A binder for the arginine repressor of Yersinia pestis faces a problem of mixed chemistry. The site combines leucine-rich helices with loops and charged side chains, so covering its nonpolar surface also means accommodating polar groups that would otherwise bond to water.

The target sequence: MRNPAKQEDLIKAFKALLKEEKFSSQGEIVLALQEEGFENINQSKVSRMLTKFGAVRTRNAKMEMVYCLPAELGVPTTSSPLKNLVLDVDYNDSVVVINTSPGAAQLIARLLDSLGKAEGILGSIAGDDTIFTTPARGFTVKQLHEAILRLFEQEL

The starting design, a 92-residue minibinder: GNASSAAARALGKEGILDYLRREIVIPFDEIFKKVLKDFGLEEEEDLNEEEQREYIDFMSEMFDEYLELKRQGYSFDEIYEKVREKAKEYLQ

Predicted complex (target, then binder):
């Protein structure tokens, strides 16, 4: 069993396991990765990897519900419901302005507030389709803008 | 914590927003898409404004449920099952 050396090796092993289409639980995936030498892996990390790579549950040839990568199904990755609500993210010297689909600003602001008081966000105001948000002391508006783009997987 | 937890705390807000994307945005998107499929509500083209607001209201209810269950420490699969149950109640 190889010892893990890099995050890249873990990702490769994880994707290979999901291509086998035989793991119906996250615990089975944890055990399989540990057998390959990734002894520090736990269920929380596997859960995050399943999410990060968009893994889905599907029925395998034995009619078992198993984890699979979308590319293995031949199904195109669908659009992101939350990302689709964010139409534009811009900024000036003082604020980041997020434009959303009509009616979506409160939902997106709730997402931003889900960590409680984030240290990087001093405050936010949301209307129907617009959010104004401003950085806390110690952060620039440009840093907040870039973080919000990353949050919604938009190009920098 | 371990090295990745220490690195996240040392990096401050950028690490927190990466957590939001990884633990909230991406998984909620996947759960919500699957719930839509489960109830035959795949996205339709050309929603009028009222239909779009109803869709957003439904998503908001499911998102609030997701956030609460995540706060309680449920796993991804457990959250999916519970959000699906909430969606069934909402859609009655």
């Amino acid at each position: 069993m190889r010892n893990p050396a890099k995050q890249e090796d873990l990702i490769k092993a994880f994707k290979a396991l999901l291509k086998e289409e035989k793991f119906s639980s996250q615990g089975e995936i944890v055990l399989a990765l540990q057998e390959e030498g990734f002894e520090n892996i736990n269920q929380s990390k596997v859960s995050r990897m399943l999410t990060k790579f968009g893994a889905v549950r599907t029925r395998n040839a034995k009619m078992e519900m198993v984890y699979c990568l979308p590319a293995e199904l031949g199904v195109p990755t669908t659009s992101s419901p939350l990302k689709n609500l964010v139409l534009d993210v811009d900024y000036n010297d003082s604020v980041v302005v997020i434009n959303t689909s009509p009616g979506a600003a409160q939902l997106i602001a709730r997402l931003l507030d889900s960590l409680g008081k984030a240290e990087g966000i001093l405050g936010s105001i949301a209307g129907d389709d617009t959010i104004f948000t401003t950085p806390a002391r110690g952060f620039t508006v440009k840093q907040l803008h870039e973080a919000i783009l990353r949050l919604f997987e938009q190009e920098l | 914590g371990n090295a990745s937890s220490a690195a996240a705390r040392a990096l401050g807000k950028e690490g927190i927003l990466d957590y939001l994307r990884r633990e909230i945005v991406i998984p909620f998107d996947e759960i919500f898409k699957k719930v839509l499929k489960d109830f035959g509500l795949e996205e339709e083209e050309d929603l009028n404004e009222e239909e779009q607001r109803e869709y957003i209201d439904f998503m908001s209810e499911m998102f609030d449920e997701y956030l609460e269950l995540k706060r309680q420490g449920y796993s991804f699969d457990e959250i999916y099952e519970k959000v699906r149950e909430k969606a069934k109640e909402y859609l009655q």

All structures and effects on binding here are a prediction model's plausible guesses, not measurements.

At the outset, the binder's second helix lies against target P81, L82, L111, L115 and L151. Its third helix covers target L85 and L107 and forms salt bridges to target R110 and D128. Each round swaps residues in the best binder so far, called the baseline.

## Round 1: Three scattered positions

With D18→V/I26→R/S75→A, predicted binding weakens. None of the original residues touches the target steadily. The new arginine reaches target E72, but the binder shifts and its I56 leaves target G103. The new contact apparently does not repay the disturbance, although no single swap can be blamed.

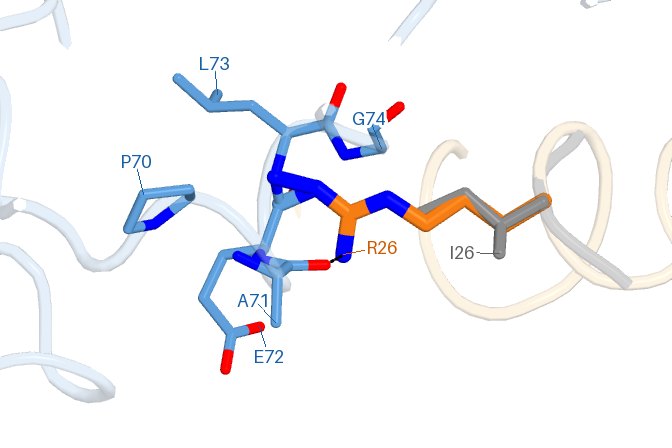
I26→R near target P70, E72 and L73, with the old side chain in gray, the new one in orange and target residues in blue. Only one of the repeated predictions is pictured each time, with dashes for its possible hydrogen bonds; the text counts only contacts that most of the models share.

## Round 2: A ring in the second helix

The computed outcome of F28→L for engagement of the target is a loss. Both side chains rest on target L82, but with leucine the binder settles differently. Its F32 gains target L82, while its M59 loses target L107 and its R53 loses target P102. The larger ring may act as a spacer that keeps the third helix seated.

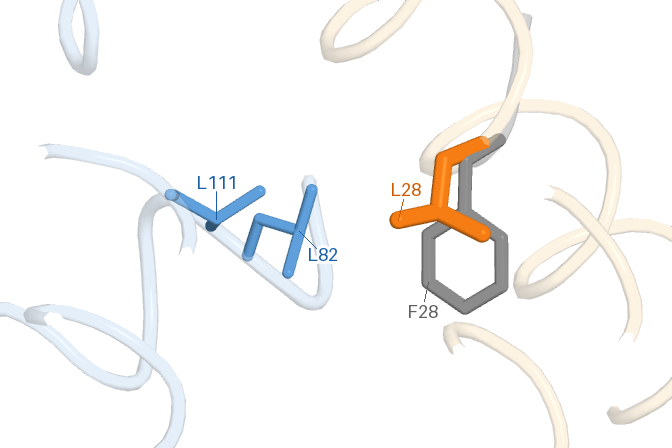
F28→L beside target L82 and L111.

## Round 3: Early in the third helix

The E49→P variant's predicted affinity for the target increases, and it becomes the baseline. Neither residue makes a lasting target contact, so the effect seems indirect. Proline restricts the backbone and often suits the first turn of a helix. In the adjusted pose, the distant binder residue I16 meets target F139, L144 and A147, while binder K13 leaves target F139.

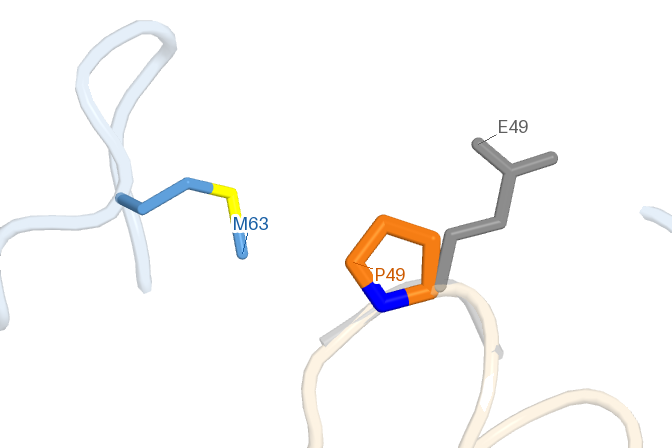
E49→P, shown with target M63.

## Round 4: Along the third helix

Under Q52→H/Y66→F, modelled affinity goes up, and both swaps are kept. Histidine only grazes target S101, as glutamine does, and binder position 66 has no stable target contact with or without its hydroxyl. Elsewhere, binder I24 gains target L111, binder V25 gains target L82, and binder K33 hydrogen-bonds to the backbone of target S79. These gains may outweigh contacts lost by binder I56 and M59, but neither swap can be credited alone.

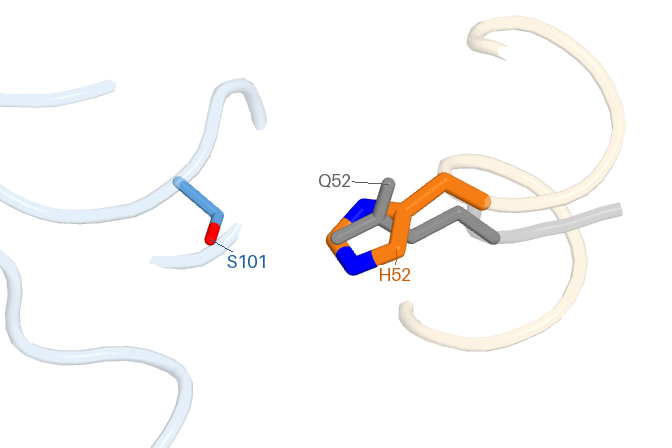
Q52→H beside target S101.

## Round 5: Three nonpolar side chains

According to the prediction, the I16→A/F32→I/I56→M variant binds far worse than the baseline. Beforehand, binder F32 covers target P81, binder I56 fits against target L85 and A104, and binder I16 skims target L115 and E119. The variant cannot be placed reliably, so its contacts are unknown. Reshaping packing residues on both helices at once is a plausible cause.

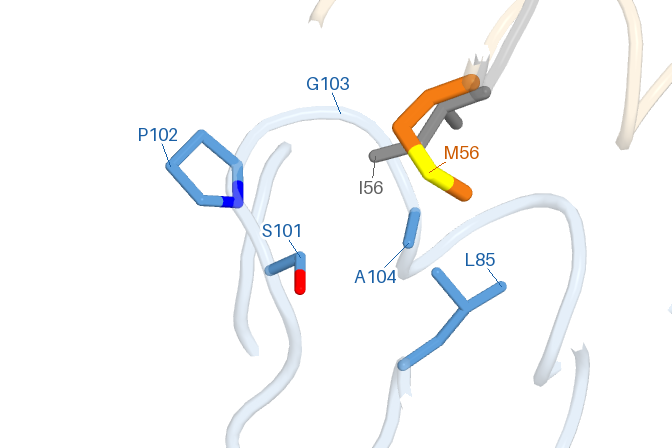
I56→M overlaid on the earlier pose, near target L85, G103 and A104.

## Round 6: A ring in the third helix

F63→L is expected to leave the binder about as potent at binding as the baseline, which is retained. Leucine keeps the ring's contacts with target L107 and L111 but not with target R110. Elsewhere, binder I24 and V25 lose contacts while binder L17 and R21 gain them. Nonpolar bulk seems to matter more here than aromaticity.

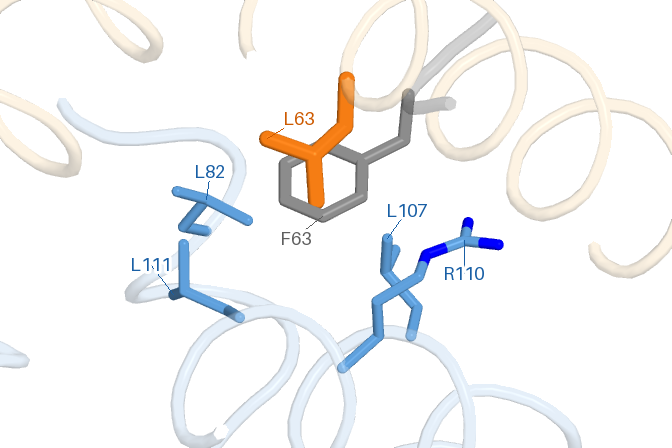
F63→L among target L82, L107, R110 and L111.

## Round 7: Charge and polarity

With R53→E/Y55→E/I56→T, predicted binding weakens sharply. Reversing the charge at binder position 53 removes the salt bridge to target D128, and position 55 loses its faint touch on target P81. Threonine keeps isoleucine's contact with target A104 but not with target L85. Added negative charge and reduced nonpolar cover could both contribute.

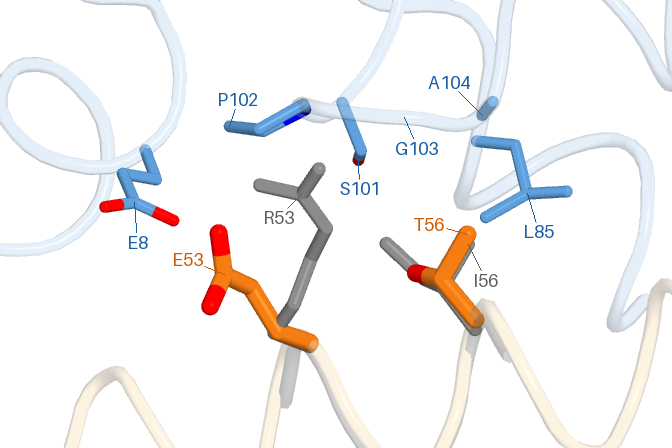
I56→T and R53→E near target L85, P102, G103 and A104.

## Round 8: Toward the amino terminus

The computed outcome of S5→A/I16→L/V25→A for engagement of the target is an improvement, and all three swaps enter the baseline. Where isoleucine only brushes target L115 and E119, binder L16 nestles against target G120, F139, L144 and A147, and its backbone hydrogen-bonds to target R150. Binder A25 keeps target L111 but gives up target L82, and binder A5 just reaches target E119. Leucine's different branching may fit this largely nonpolar patch better, though the pose shifts and its contribution is not isolated.

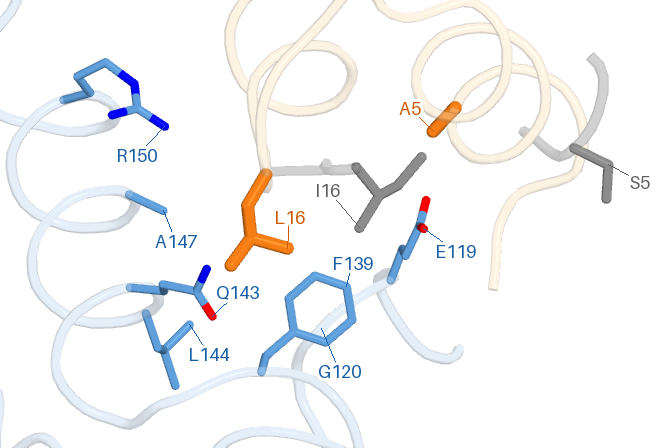
I16→L and S5→A with target E119, G120, F139, L144, A147 and R150.

## Round 9: Glycine at position 24

The I24→G variant's predicted affinity decreases greatly. Isoleucine spans target L111 and L115, whereas glycine has no side chain to offer and may also loosen the helix. The binder moves, and its L16 comes away from target F139 and L144. A new hydrogen bond from binder S60 to target R110 does not appear to compensate.

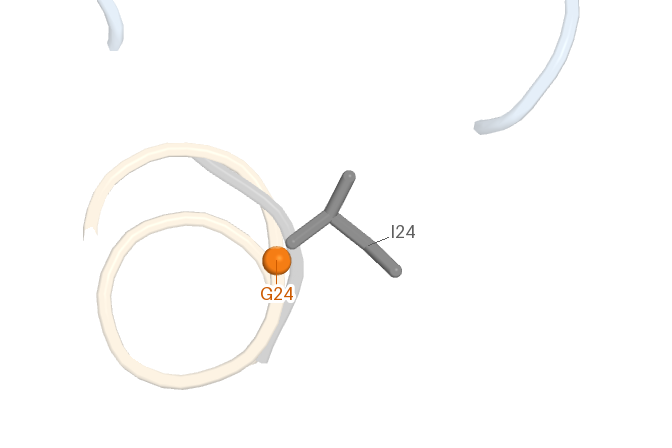
I24→G, with no target residue near enough to be drawn.

## Round 10: Methionine at position 24

Under I24→M, modelled affinity goes down steeply. Methionine holds target L111 but loses target L115. Binder L16 again leaves target F139 and L144, and binder K13 comes close to the like charge of target R150. Taken with glycine, this suggests that the position depends on isoleucine's compact, branched shape as well as its nonpolar character.

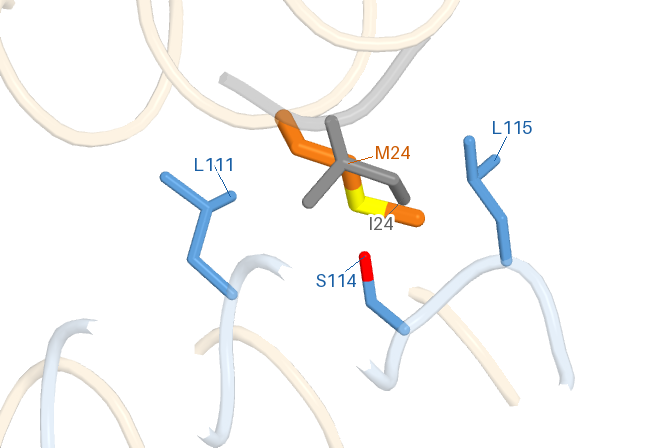
I24→M beside target L111, S114 and L115.

## Round 11: Two arginines

According to the prediction, the R21→K/R53→T variant binds much as the baseline does, and it is not adopted. Lysine preserves the hydrogen bond to the backbone of target R150 and the contact with target L151, and adds a salt bridge to target E153. Threonine forfeits target G103 and the bridge to target D128. Either one ion pair offsets the other, or neither is worth much in competition with water.

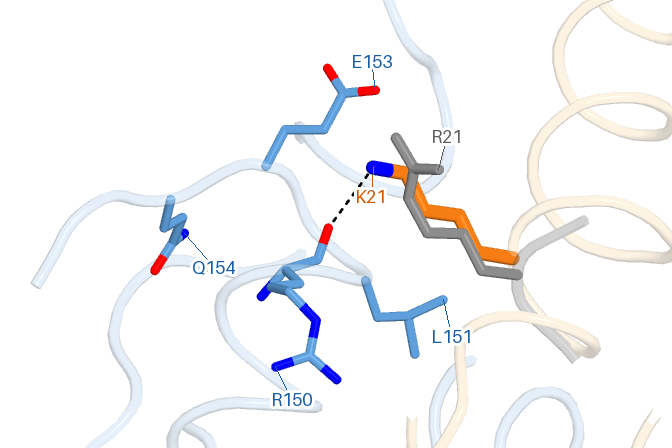
R21→K near target R150, L151 and E153.

## Round 12: Two leucines

L20→M/L67→F is predicted to render the binder less potent at binding than the baseline. Methionine retains target L111 and L115 and extends to target L112, E119 and L151, while phenylalanine stays on target S114. The contacts do not explain the loss. Crowding, or the cost of immobilizing a flexible methionine, might.

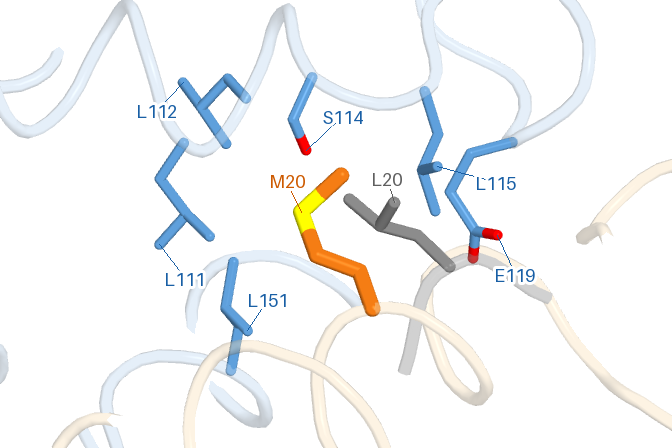
L20→M among target L111, L112, L115, E119 and L151.

## Round 13: Two acidic residues

With D29→A/E45→D, predicted binding weakens. Binder D29 hydrogen-bonds to target S80 and the backbone of target L82, a typical role for a carboxylate at the start of a partner's helix. Alanine keeps only the contact with target P81, and binder K33 loses its bond to target S79. Binder D45 gains just glancing contacts, so the missing hydrogen bonds are the likelier cause.

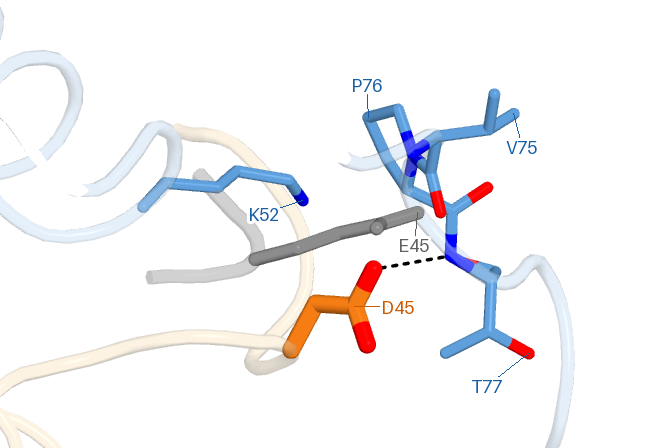
E45→D near target K52, V75, P76 and T77.

## Round 14: The first helix

The computed outcome of A6→N for engagement of the target is essentially no change, so the baseline stands. Neither side chain has a regular partner on the target. Target E119 trades its packing against binder R9 for a hydrogen bond with the backbone of binder L17, apparently an even exchange.

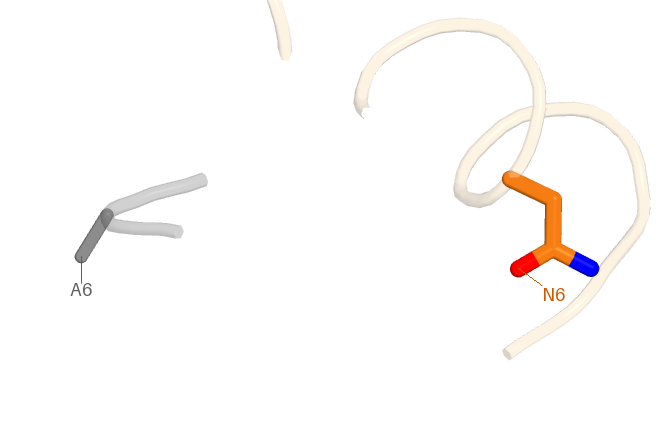
A6→N, with no target residue within drawing distance.

## Round 15: Redistributing charge

The L16→K/Y19→E/D29→A variant's predicted affinity decreases markedly. Lysine abandons the patch around target F139 and L144 for target L115 and A118, as might be expected of a charge that is costly to bury. Binder L17 also loses target I148, though binder E19 still meets target L115. Alanine again removes the hydrogen bonds at binder position 29, so the loss may reflect damage to separate anchors.

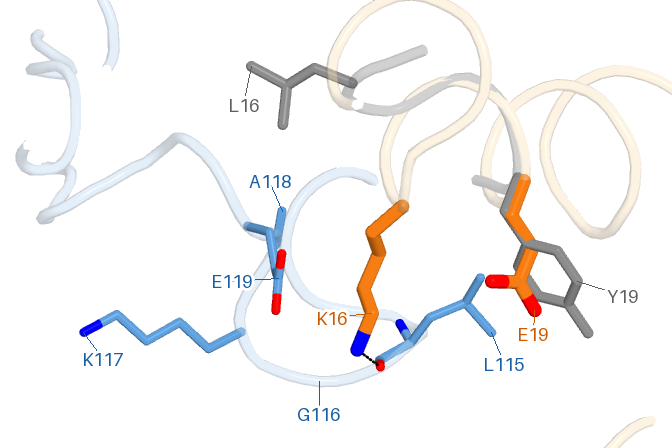
L16→K and Y19→E near target L115, A118 and E119.

## Round 16: Beta-branched side chains

Under L17→V/M59→I, modelled affinity falls a long way. The shorter valine keeps target A147 and meets target R150, but misses target I121 and I148. Isoleucine retains methionine's partners, target P81, L85 and L107. As the pose shifts, binder L16 loses target L144 and binder R9 loses its salt bridge to target E119. The contacts point toward position 17, without excluding a poorer fit at 59.

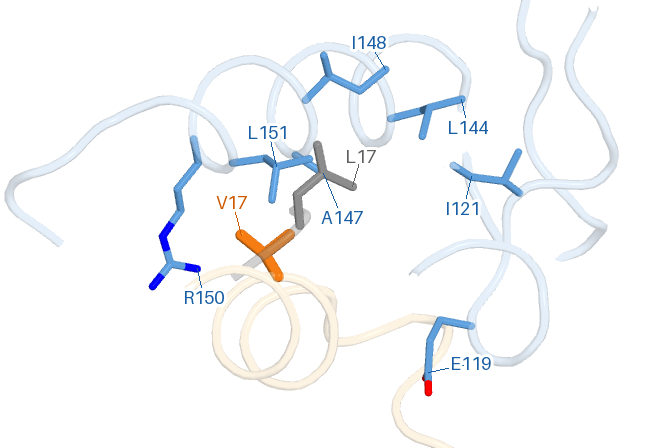
L17→V among target I121, A147, I148 and R150.

## Round 17: Position 59 alone

According to the prediction, the M59→A variant binds far worse than the baseline. Methionine stretches across target P81, L85 and L107, whereas alanine scarcely reaches the last of these. The binder repositions, and its L17 loses target I121. This lone swap suggests that filling the nonpolar space here helps seat the whole interface.

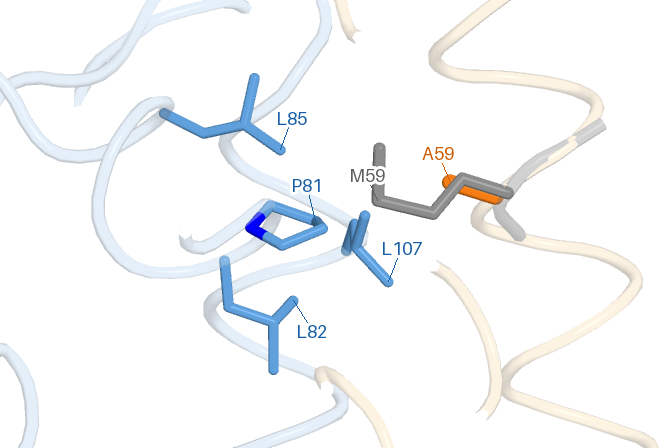
M59→A with target P81, L82, L85 and L107.

## Round 18: Leucine at position 52

H52→L is expected to render the binder less potent at binding, and the baseline is kept. Histidine lightly touches target L85 and S101, and leucine is just as loosely placed by target S101 and P102. Farther off, binder R21 loses its hydrogen bond to target R150. A polar residue may suit this rim better, but the local contacts explain little.

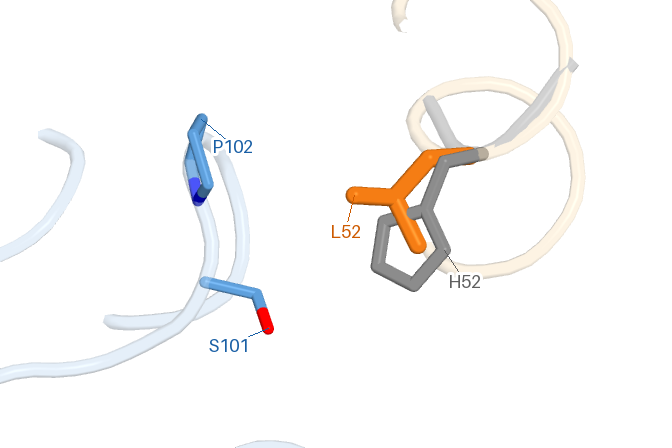
H52→L beside target S101 and P102.

## What the site asks of a binder

The best design is the one from round 8, which carries S5→A/I16→L/V25→A/E49→P/Q52→H/Y66→F. It is predicted to bind far better than the starting design, and its interface is modelled with confidence.

Its sequence: GNASAAAARALGKEGLLDYLRREIAIPFDEIFKKVLKDFGLEEEEDLNPEEHREYIDFMSEMFDEFLELKRQGYSFDEIYEKVREKAKEYLQ

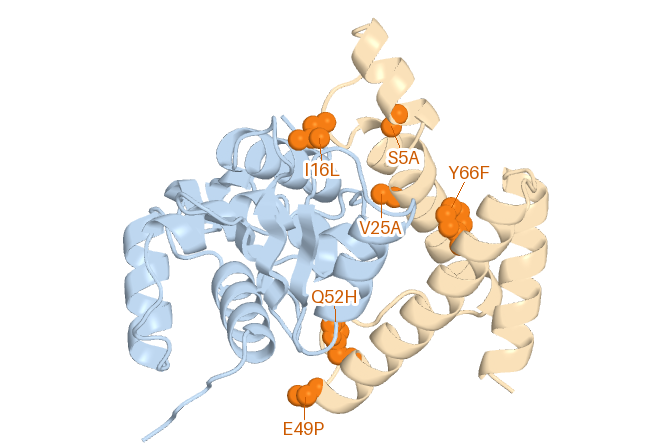
The final complex, with the target in pale blue, the binder in pale orange and the side chains that differ from the start as orange spheres.

The predictions favor closely fitted nonpolar side chains. In the binder's loop, leucines at 16 and 17 cover target I121, F139, L144, A147 and I148. In its second helix, L20 and I24 meet target L111 and L115, while F28 and F32 rest on target L82 and P81. In its third, I56 and M59 fill the space around target L85, and position 63 accepts phenylalanine or leucine. The evidence is clearest for binder I24, F28 and M59, each changed alone.

Among the binder's polar groups, the predictions favor keeping D29 hydrogen-bonded to target S80 and L82, whereas the salt bridge to target D128 appears replaceable. They also prefer proline to glutamate at binder position 49 and histidine to leucine at 52, despite little direct contact. They argue against shrinking binder residues 24, 28 or 59, against putting polar or charged groups on the nonpolar patches, and against assuming that a longer side chain with more contacts will fit better.